# Reading a nanobody interface with structural protein P5, swap by swap

The target is structural protein P5 from Gammaproteobacteria, possibly a single domain of it.

Target sequence: MLHKAKQYTNLPRGIRNNNPLNIRENAGTDYQWEGERIKDDDPEFEEFTNPVYGIRAGARVLASYRRRGVVTLGDIIATWAPPTENDTESYINGVAQATGLQPYNTVEPNHYPALIAAMIRHENGIQPYSMELIRTGVALA

Starting nanobody: QLQLVESGGGLVQAGGSMRLSCAASRNIIKDFVGWHRQAPGKQRELVAKILGSYTKYADSVKGRFTISRDNTKNTVYLQMNSLKVEDTAVYYCAASYRQGVGDYWGQGTQVTVSS

A model of the two together, with the target as the first chain:
């Protein structure tokens, strides 16, 4: 809470939106995330009232990936941030280094807090949240 | 909300070819769409997926199978060449928004490869 107030000016988009994983709006579905803001000031990305809900949304997407058989670190990141729009190889390598997992390793649910922290760092350039907050968001998923 | 309908399955001799189609009830430009298969007694496995120009294949089908899309028909295809008996399975079309929790599945189409 307090460190977010210190960095209000010039915060990255994902941090400003309490959507640190930069989950995009999808007008083709009626799915509404718990904790979404009522006012839509960002038509491209989701906006949450608290970062715990943005983290929860990310964890629910990862759980959905697992149900669909998207389970290796490399496949998760390539699905999250496909090369058509991203430098996916750099993202995979950065997350692998931060988590200690290889791209071919299966990511288990107990890896999600560390994985999400690494993804937040990549998406925003900073990871400003306590691991307690991240674990809380994952637990709510 | 999204319906997927597979077609094109059936019986084919080993070494033969077959083309599966997956017709979507809406525009799927922003969705990952892919083919999964499940042989009797086996877990469902990804065969191929596509989003825009990005494709990914299971190692067991690389060089033999090609996934493609026709956005004007909201349809994704799986061209299967050099078929092997081990390719025998129910093939499912599946779609999901890349950062979404909703996944949509077709009913499946049987592919049987005889020796």
């Amino acid at each position: 809470m307090l460190h977010k107030a210190k960095q209000y000016t010039n915060l990255p988009r994902g941090i400003r939106n309490n959507n640190p994983l930069n989950i995009r709006e999808n007008a083709g579905t009626d799915y509404q995330w718990e904790g979404e803001r009522i006012k839509d000031d960002d038509p491209e990305f989701e906006e949450f009232t608290n970062p715990v809900y943005g983290i929860r949304a990310g964890a629910r997407v990862l759980a959905s990936y697992r149900r669909r058989g998207v389970v290796t670190l490399g496949d998760i990141i390539a699905t999250w941030a496909p090369p058509t729009e991203n430098d996916t190889e750099s993202y995979i390598n950065g997350v692998a280094q931060a988590t200690g997992l290889q791209p071919y390793n299966t990511v288990e649910p107990n890896h999600y807090p560390a994985l999400i922290a690494a993804m937040i760092r990549h998406e925003n350039g900073i990871q400003p949240y306590s691991m307690e907050l991240i674990r809380t968001g994952v637990a709510l998923a | 909300q999204l319906q997927l309908v597979e077609s094109g399955g059936g019986l084919v001799q080993a070494g033969g070819s077959m083309r599966l189609s997956c017709a979507a009830s809406r525009n799927i430009i922003k969705d990952f769409v892919g083919w999964h298969r499940q042989a009797p007694g086996k877990q469902r496995e990804l065969v191929a997926k596509i989003l825009g120009s990005y494709t990914k294949y299971a190692d067991s089908v690389k060089g033999r199978f090609t996934i493609s899309r026709d956005n004007t028909k909201n349809t994704v295809y799986l061209q299967m060449n050099s078929l092997k008996v081990e390719d025998t399975a129910v093939y499912y079309c599946a779609a999901s928004y890349r950062q979404g929790v909703g996944d949509y599945w077709g009913q499946g189409t049987q592919v049987t490869v005889s020796s």

The site on the target combines helical residues, including R67, R68, D75 and W80, with loops around N22 to W33 and P82 to E85. Numbering is sequential along each chain and follows no antibody scheme. All structures and effects on binding are computed, not measured. Each trial alters the template, meaning the best design so far.

## 1. K56->V and Q99->L

Against the target, the K56->V, Q99->L form is predicted to perform worse than the template. Binder K56 normally forms a salt bridge with target D75, while binder Q99 rests against target I23 and W80 and hydrogen-bonds to the R24 backbone. Removing polar groups may be costly, but the variant cannot be placed reliably, and neither swap can be blamed alone.

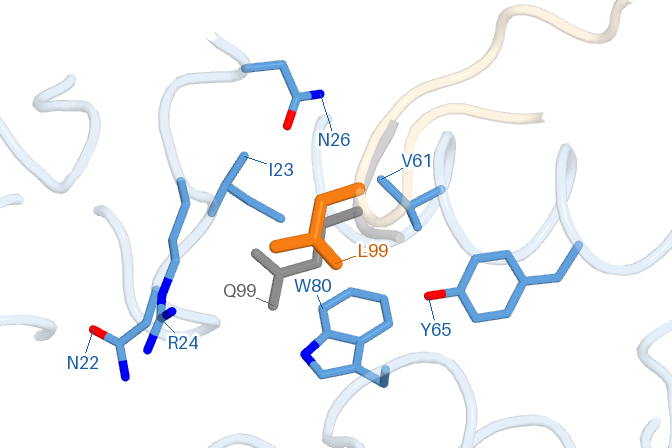
Q99->L, with the old side chain gray, the new one orange, and target residues including I23, R24 and W80 blue. Dashes in these pictures mark polar contacts in a single prediction; the description keeps to bonds found in a majority of the models.

## 2. R98->F

The modelled interaction benefits from R98->F. In CDR3, the arginine pairs with target E85 but sits near the positive target R24. Phenylalanine gives up that salt bridge, keeps the contacts with target P82 and Y65, and lies against target R24 and W80. Trading repulsion for packing probably explains the gain. This variant becomes the template.

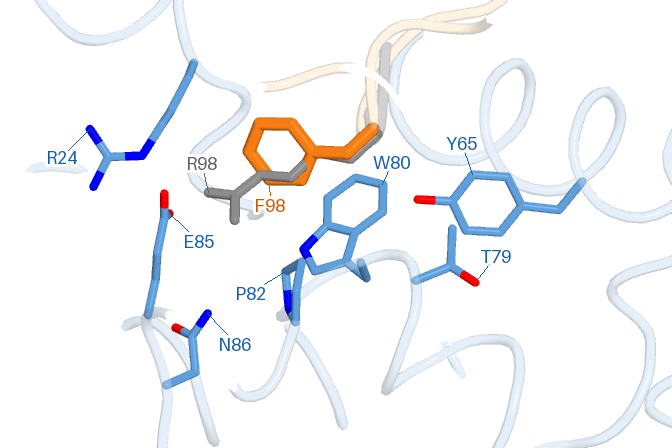
R98->F among target R24, W80, P82 and E85.

## 3. L51->G

Adding L51->G should make binding far weaker. This CDR2 leucine leans on target P82, and with glycine no dependable complex emerges. Deleting the side chain probably removes useful nonpolar contact and may loosen the loop.

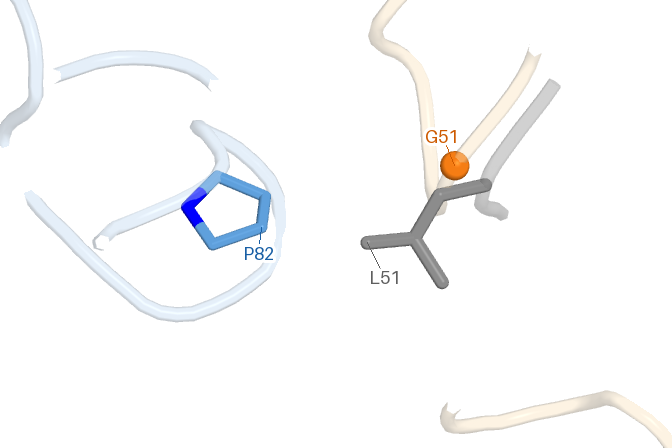
L51->G beside target P82.

## 4. F98->K

With F98->K, binding is expected to fall far below the template's. The phenylalanine covers target R24, W80 and P82, whereas the lysine variant has no trustworthy placement. A positive charge near target R24 is a plausible cause, along with the missing ring.

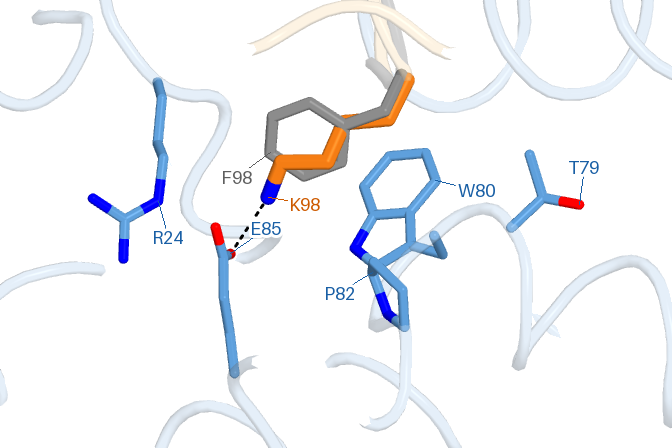
F98->K near target R24, W80 and P82.

## 5. K56->Y and G100->D

Following K56->Y and G100->D, the complex shows impaired predicted binding. Tyrosine only grazes target D75, where lysine makes a salt bridge. Aspartate replaces glycine's faint contacts with a hydrogen bond to target T29. Despite other new polar contacts, binder Q99 loses its packing with target W80, and binder D103 its salt bridge to target R67. Either swap could be responsible.

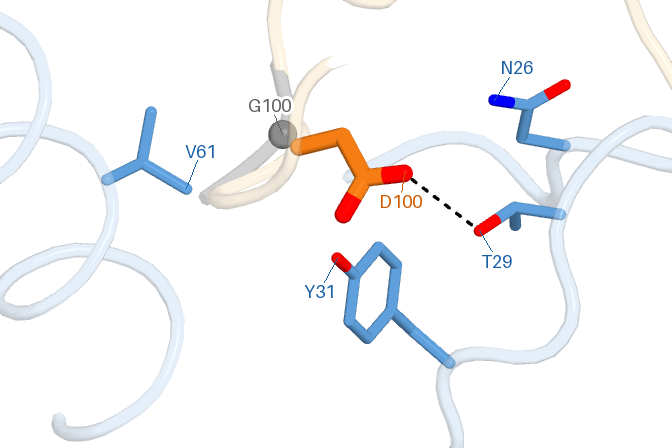
G100->D with target N26, T29, Y31 and V61.

## 6. V101->F

The V101->F form is predicted to perform far worse than the template. This CDR3 valine nestles among target Y31, W33, R60 and V61, with backbone hydrogen bonds to target S64 and R67. The variant's binding geometry is uncertain, but the pocket is likely too small for a ring.

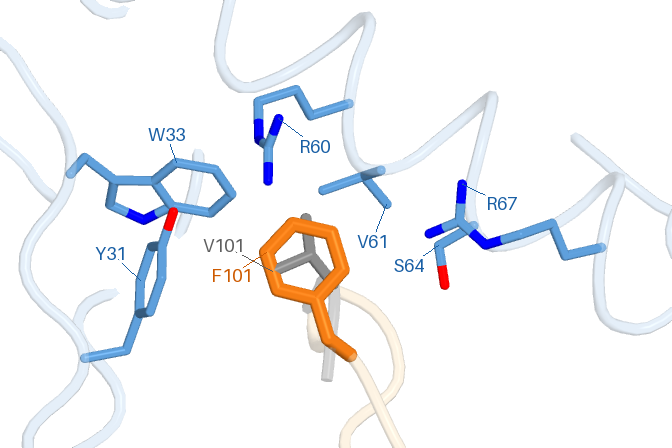
V101->F among target Y31, W33, R60 and V61.

## 7. Y97->F and Q99->H

The computed interaction benefits from Y97->F with Q99->H. Binder position 97 gives up a hydrogen bond to the target E25 backbone and now touches target R24 as well as N26. Histidine preserves glutamine's contacts and adds packing against target R24, although binder F98 loses target W80. Closer packing around that arginine may help, but the credit belongs to the pair, and both enter the template.

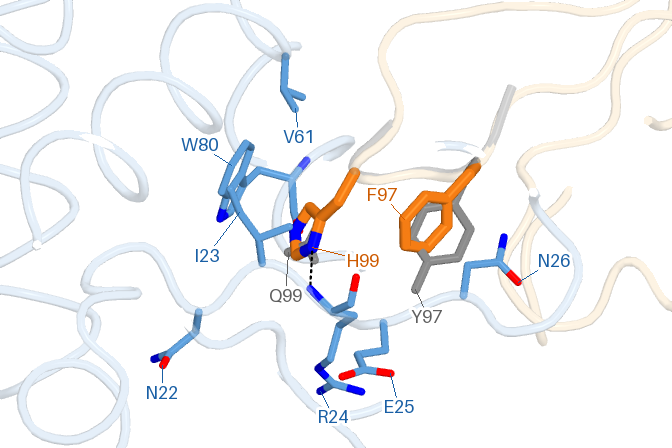
Y97->F and Q99->H with target I23, R24, N26 and W80.

## 8. K30->H

Adding K30->H should leave binding about the same. This CDR1 position exchanges a hydrogen bond to the target E25 backbone for one to target E85, apparently an even trade. The template keeps lysine.

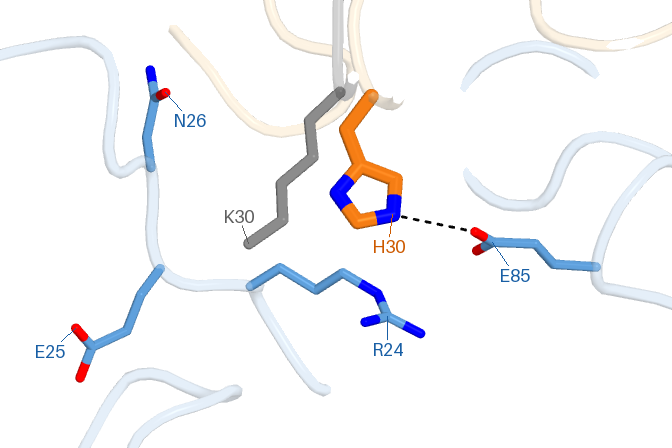
K30->H near target R24, E25 and E85.

## 9. Y54->F and S96->D

With Y54->F and S96->D, binding is expected to decrease sharply. Either ring at binder position 54 rests on target P83. Aspartate turns serine's hydrogen bond with target R68 into a salt bridge, while binder V101 loses a backbone hydrogen bond to target R67. These modest changes do not explain so large a drop.

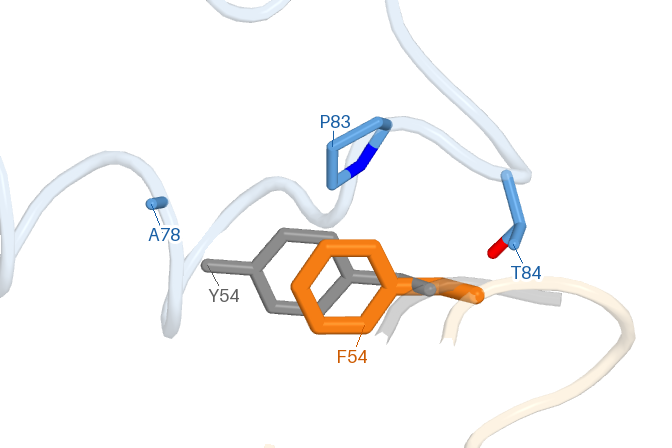
Y54->F beside target A78, P83 and T84.

## 10. S96->H

Following S96->H, the complex shows improved predicted binding. Like serine, histidine hydrogen-bonds to target R68, but it also lies against that residue, which probably supplies the gain. Nearby, a backbone hydrogen bond to target S64 passes from binder V101 to binder G100. The swap is carried forward.

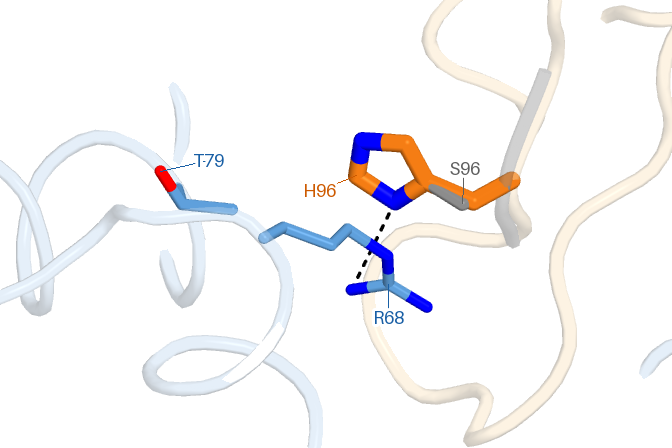
S96->H with target R68 and T79.

## 11. F98->R

The F98->R form is predicted to perform worse than the template. Both side chains contact target R24, and arginine adds packing with target P82 and a salt bridge to target E85. It also restores the like-charge pairing with target R24, which seems to outweigh those additions.

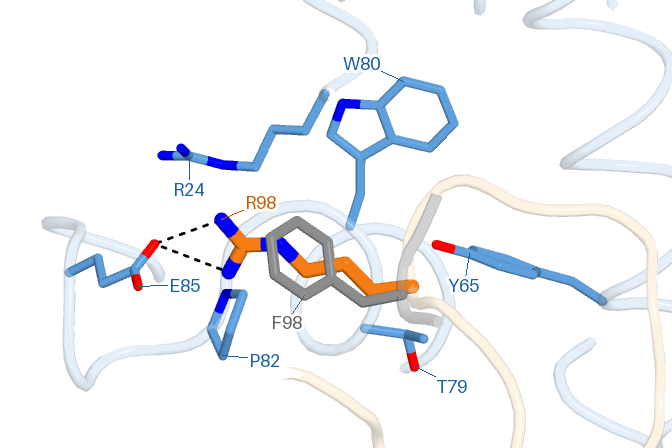
F98->R among target R24, P82 and E85.

## 12. F98->R and H99->N

The modelled interaction suffers greatly from F98->R with H99->N. In the template, F98 lies against target R24, while H99 touches target I23 and hydrogen-bonds to target W80 and the R24 backbone. The variant yields no reliable arrangement. Since F98->R alone costs less, the smaller asparagine probably adds to the damage.

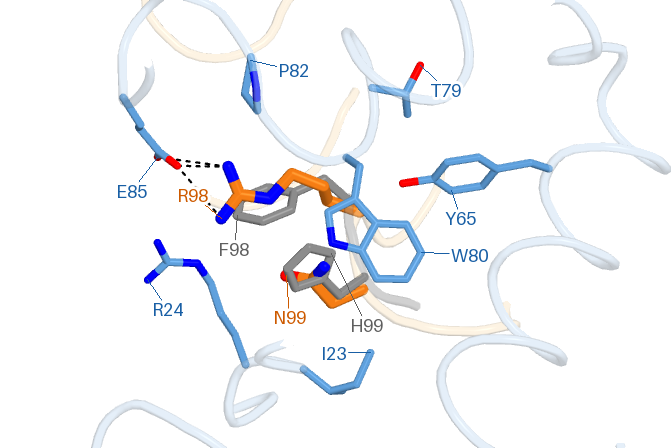
F98->R and H99->N with target I23, R24, W80 and E85.

## 13. G102->E

Adding G102->E should make binding tighter. This CDR3 glycine offers a backbone hydrogen bond to target R68, whereas glutamate reaches a target loop, hydrogen-bonding to T29 and lying along Y31. That reach appears to outweigh hydrogen bonds lost at binder K30 and G100. The swap joins the template.

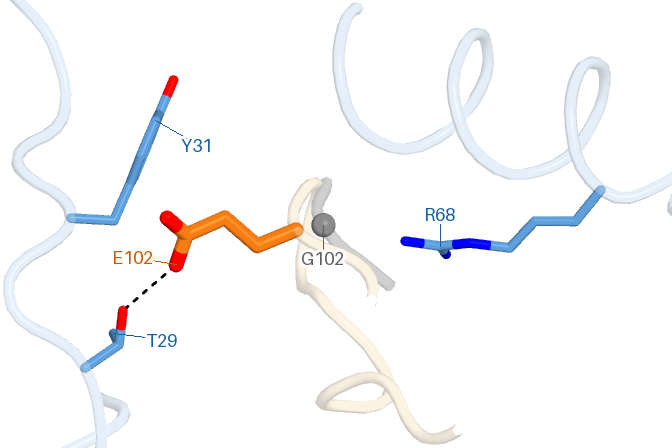
G102->E near target T29, Y31 and R68.

## 14. S53->D and F97->P

With S53->D and F97->P, binding is expected to stay roughly level. Binder position 53 only brushes target T84 either way. Proline gives up packing across target R24, E25 and N26, but gains elsewhere may compensate, including a hydrogen bond from binder K49 to target T79 and binder F98 settling against target W80. Neither swap is kept.

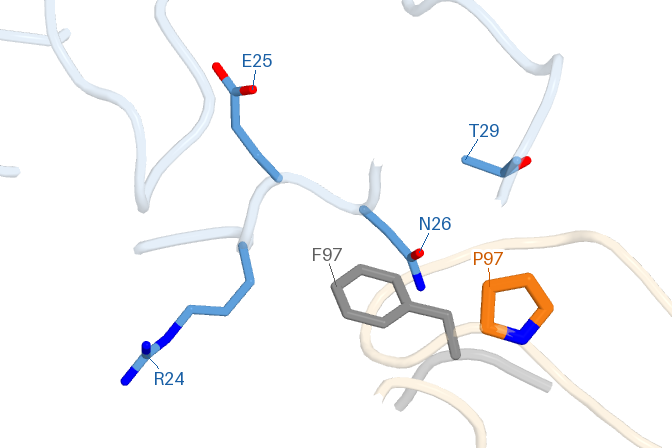
F97->P beside target R24, E25, N26 and T29.

## 15. L51->Y

Following L51->Y, the complex shows improved computed binding. Tyrosine retains leucine's contact with target P82, extends to touch and hydrogen-bond with target E85, and adds a backbone hydrogen bond to target T84. A ring with a polar tip seems well suited to this partly nonpolar, partly acidic loop. The template takes the tyrosine.

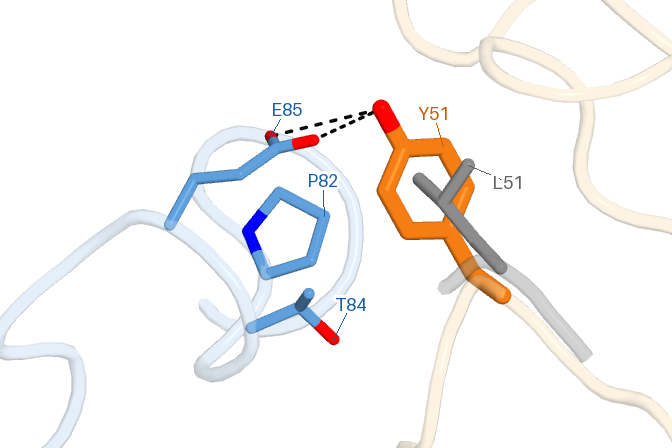
L51->Y with target P82, T84 and E85.

## 16. F97->M

The F97->M form is predicted to perform far worse than the template. Methionine leaves target R24, E25 and N26 for target T29, and binder Y51 loses its backbone bond to target T84. Yet the proline variant in trial 14 sheds similar packing without penalty, so the contacts do not fully explain this drop.

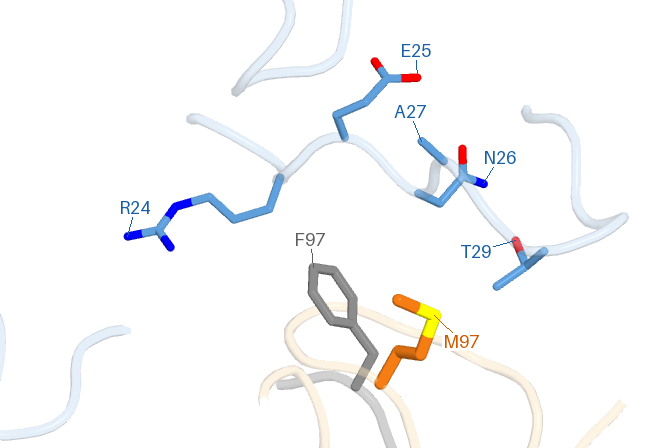
F97->M near target R24, E25, N26 and T29.

## 17. F32->W

The modelled interaction is essentially unaffected by F32->W. Both rings at this CDR1 position sit against target T79 and P82. Tryptophan adds a hydrogen bond to the target T79 backbone, perhaps offset by binder E102 losing contact with target Y31. Phenylalanine stays.

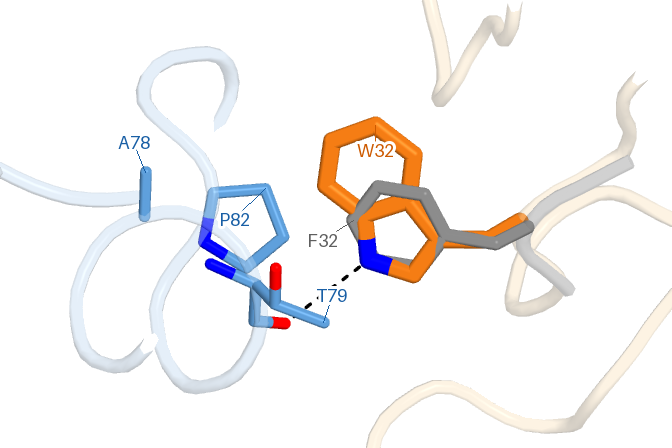
F32->W beside target A78, T79 and P82.

## 18. Y104->F

Adding Y104->F should make little difference to binding. This CDR3 tyrosine only skims target T29, and phenylalanine makes no lasting contact, so the hydroxyl probably contributes little. The template is unchanged.

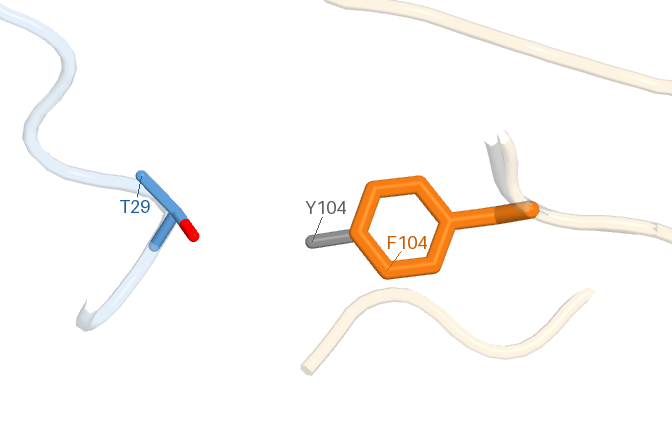
Y104->F near target T29.

## What this target wants from a binder

The best design, from trial 15, carries L51->Y, S96->H, Y97->F, R98->F, Q99->H and G102->E. It is predicted to bind far better than the start, and its interface is modelled with confidence.

Final sequence: QLQLVESGGGLVQAGGSMRLSCAASRNIIKDFVGWHRQAPGKQRELVAKIYGSYTKYADSVKGRFTISRDNTKNTVYLQMNSLKVEDTAVYYCAAHFFHGVEDYWGQGTQVTVSS

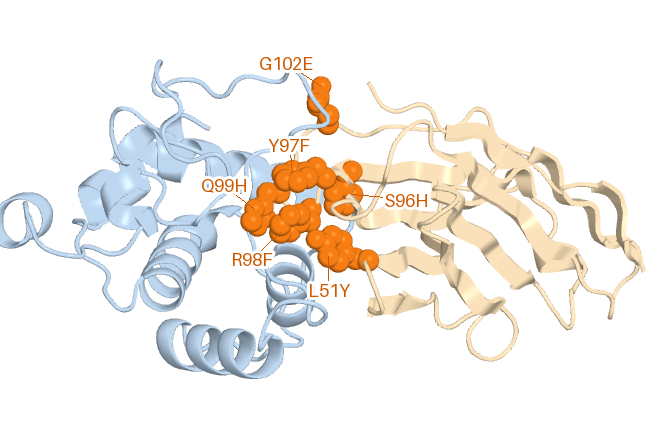
The final complex, with the target pale blue, the binder pale orange, and side chains that differ from the start as orange spheres.

The predictions favor an interface carried mainly by CDR3, with a run of rings: binder H96 against target R68, binder F97 and F98 around target R24, and binder H99 against target I23 and W80. They also favor a compact valine at binder position 101, in the pocket by target W33, and a glutamate at 102 reaching target T29 and Y31. In CDR2, they favor a tyrosine at 51 spanning target P82 to E85. Binder K56 retains its salt bridge to target D75, though its value is never tested alone.

The binder changes to avoid, by these predictions, are positive charge at 98, a bulky ring at 101, glycine at 51 and methionine at 97. Leucine or asparagine at 99 and aspartate at 96 or 100 also look unfavorable, but that evidence comes only from paired swaps.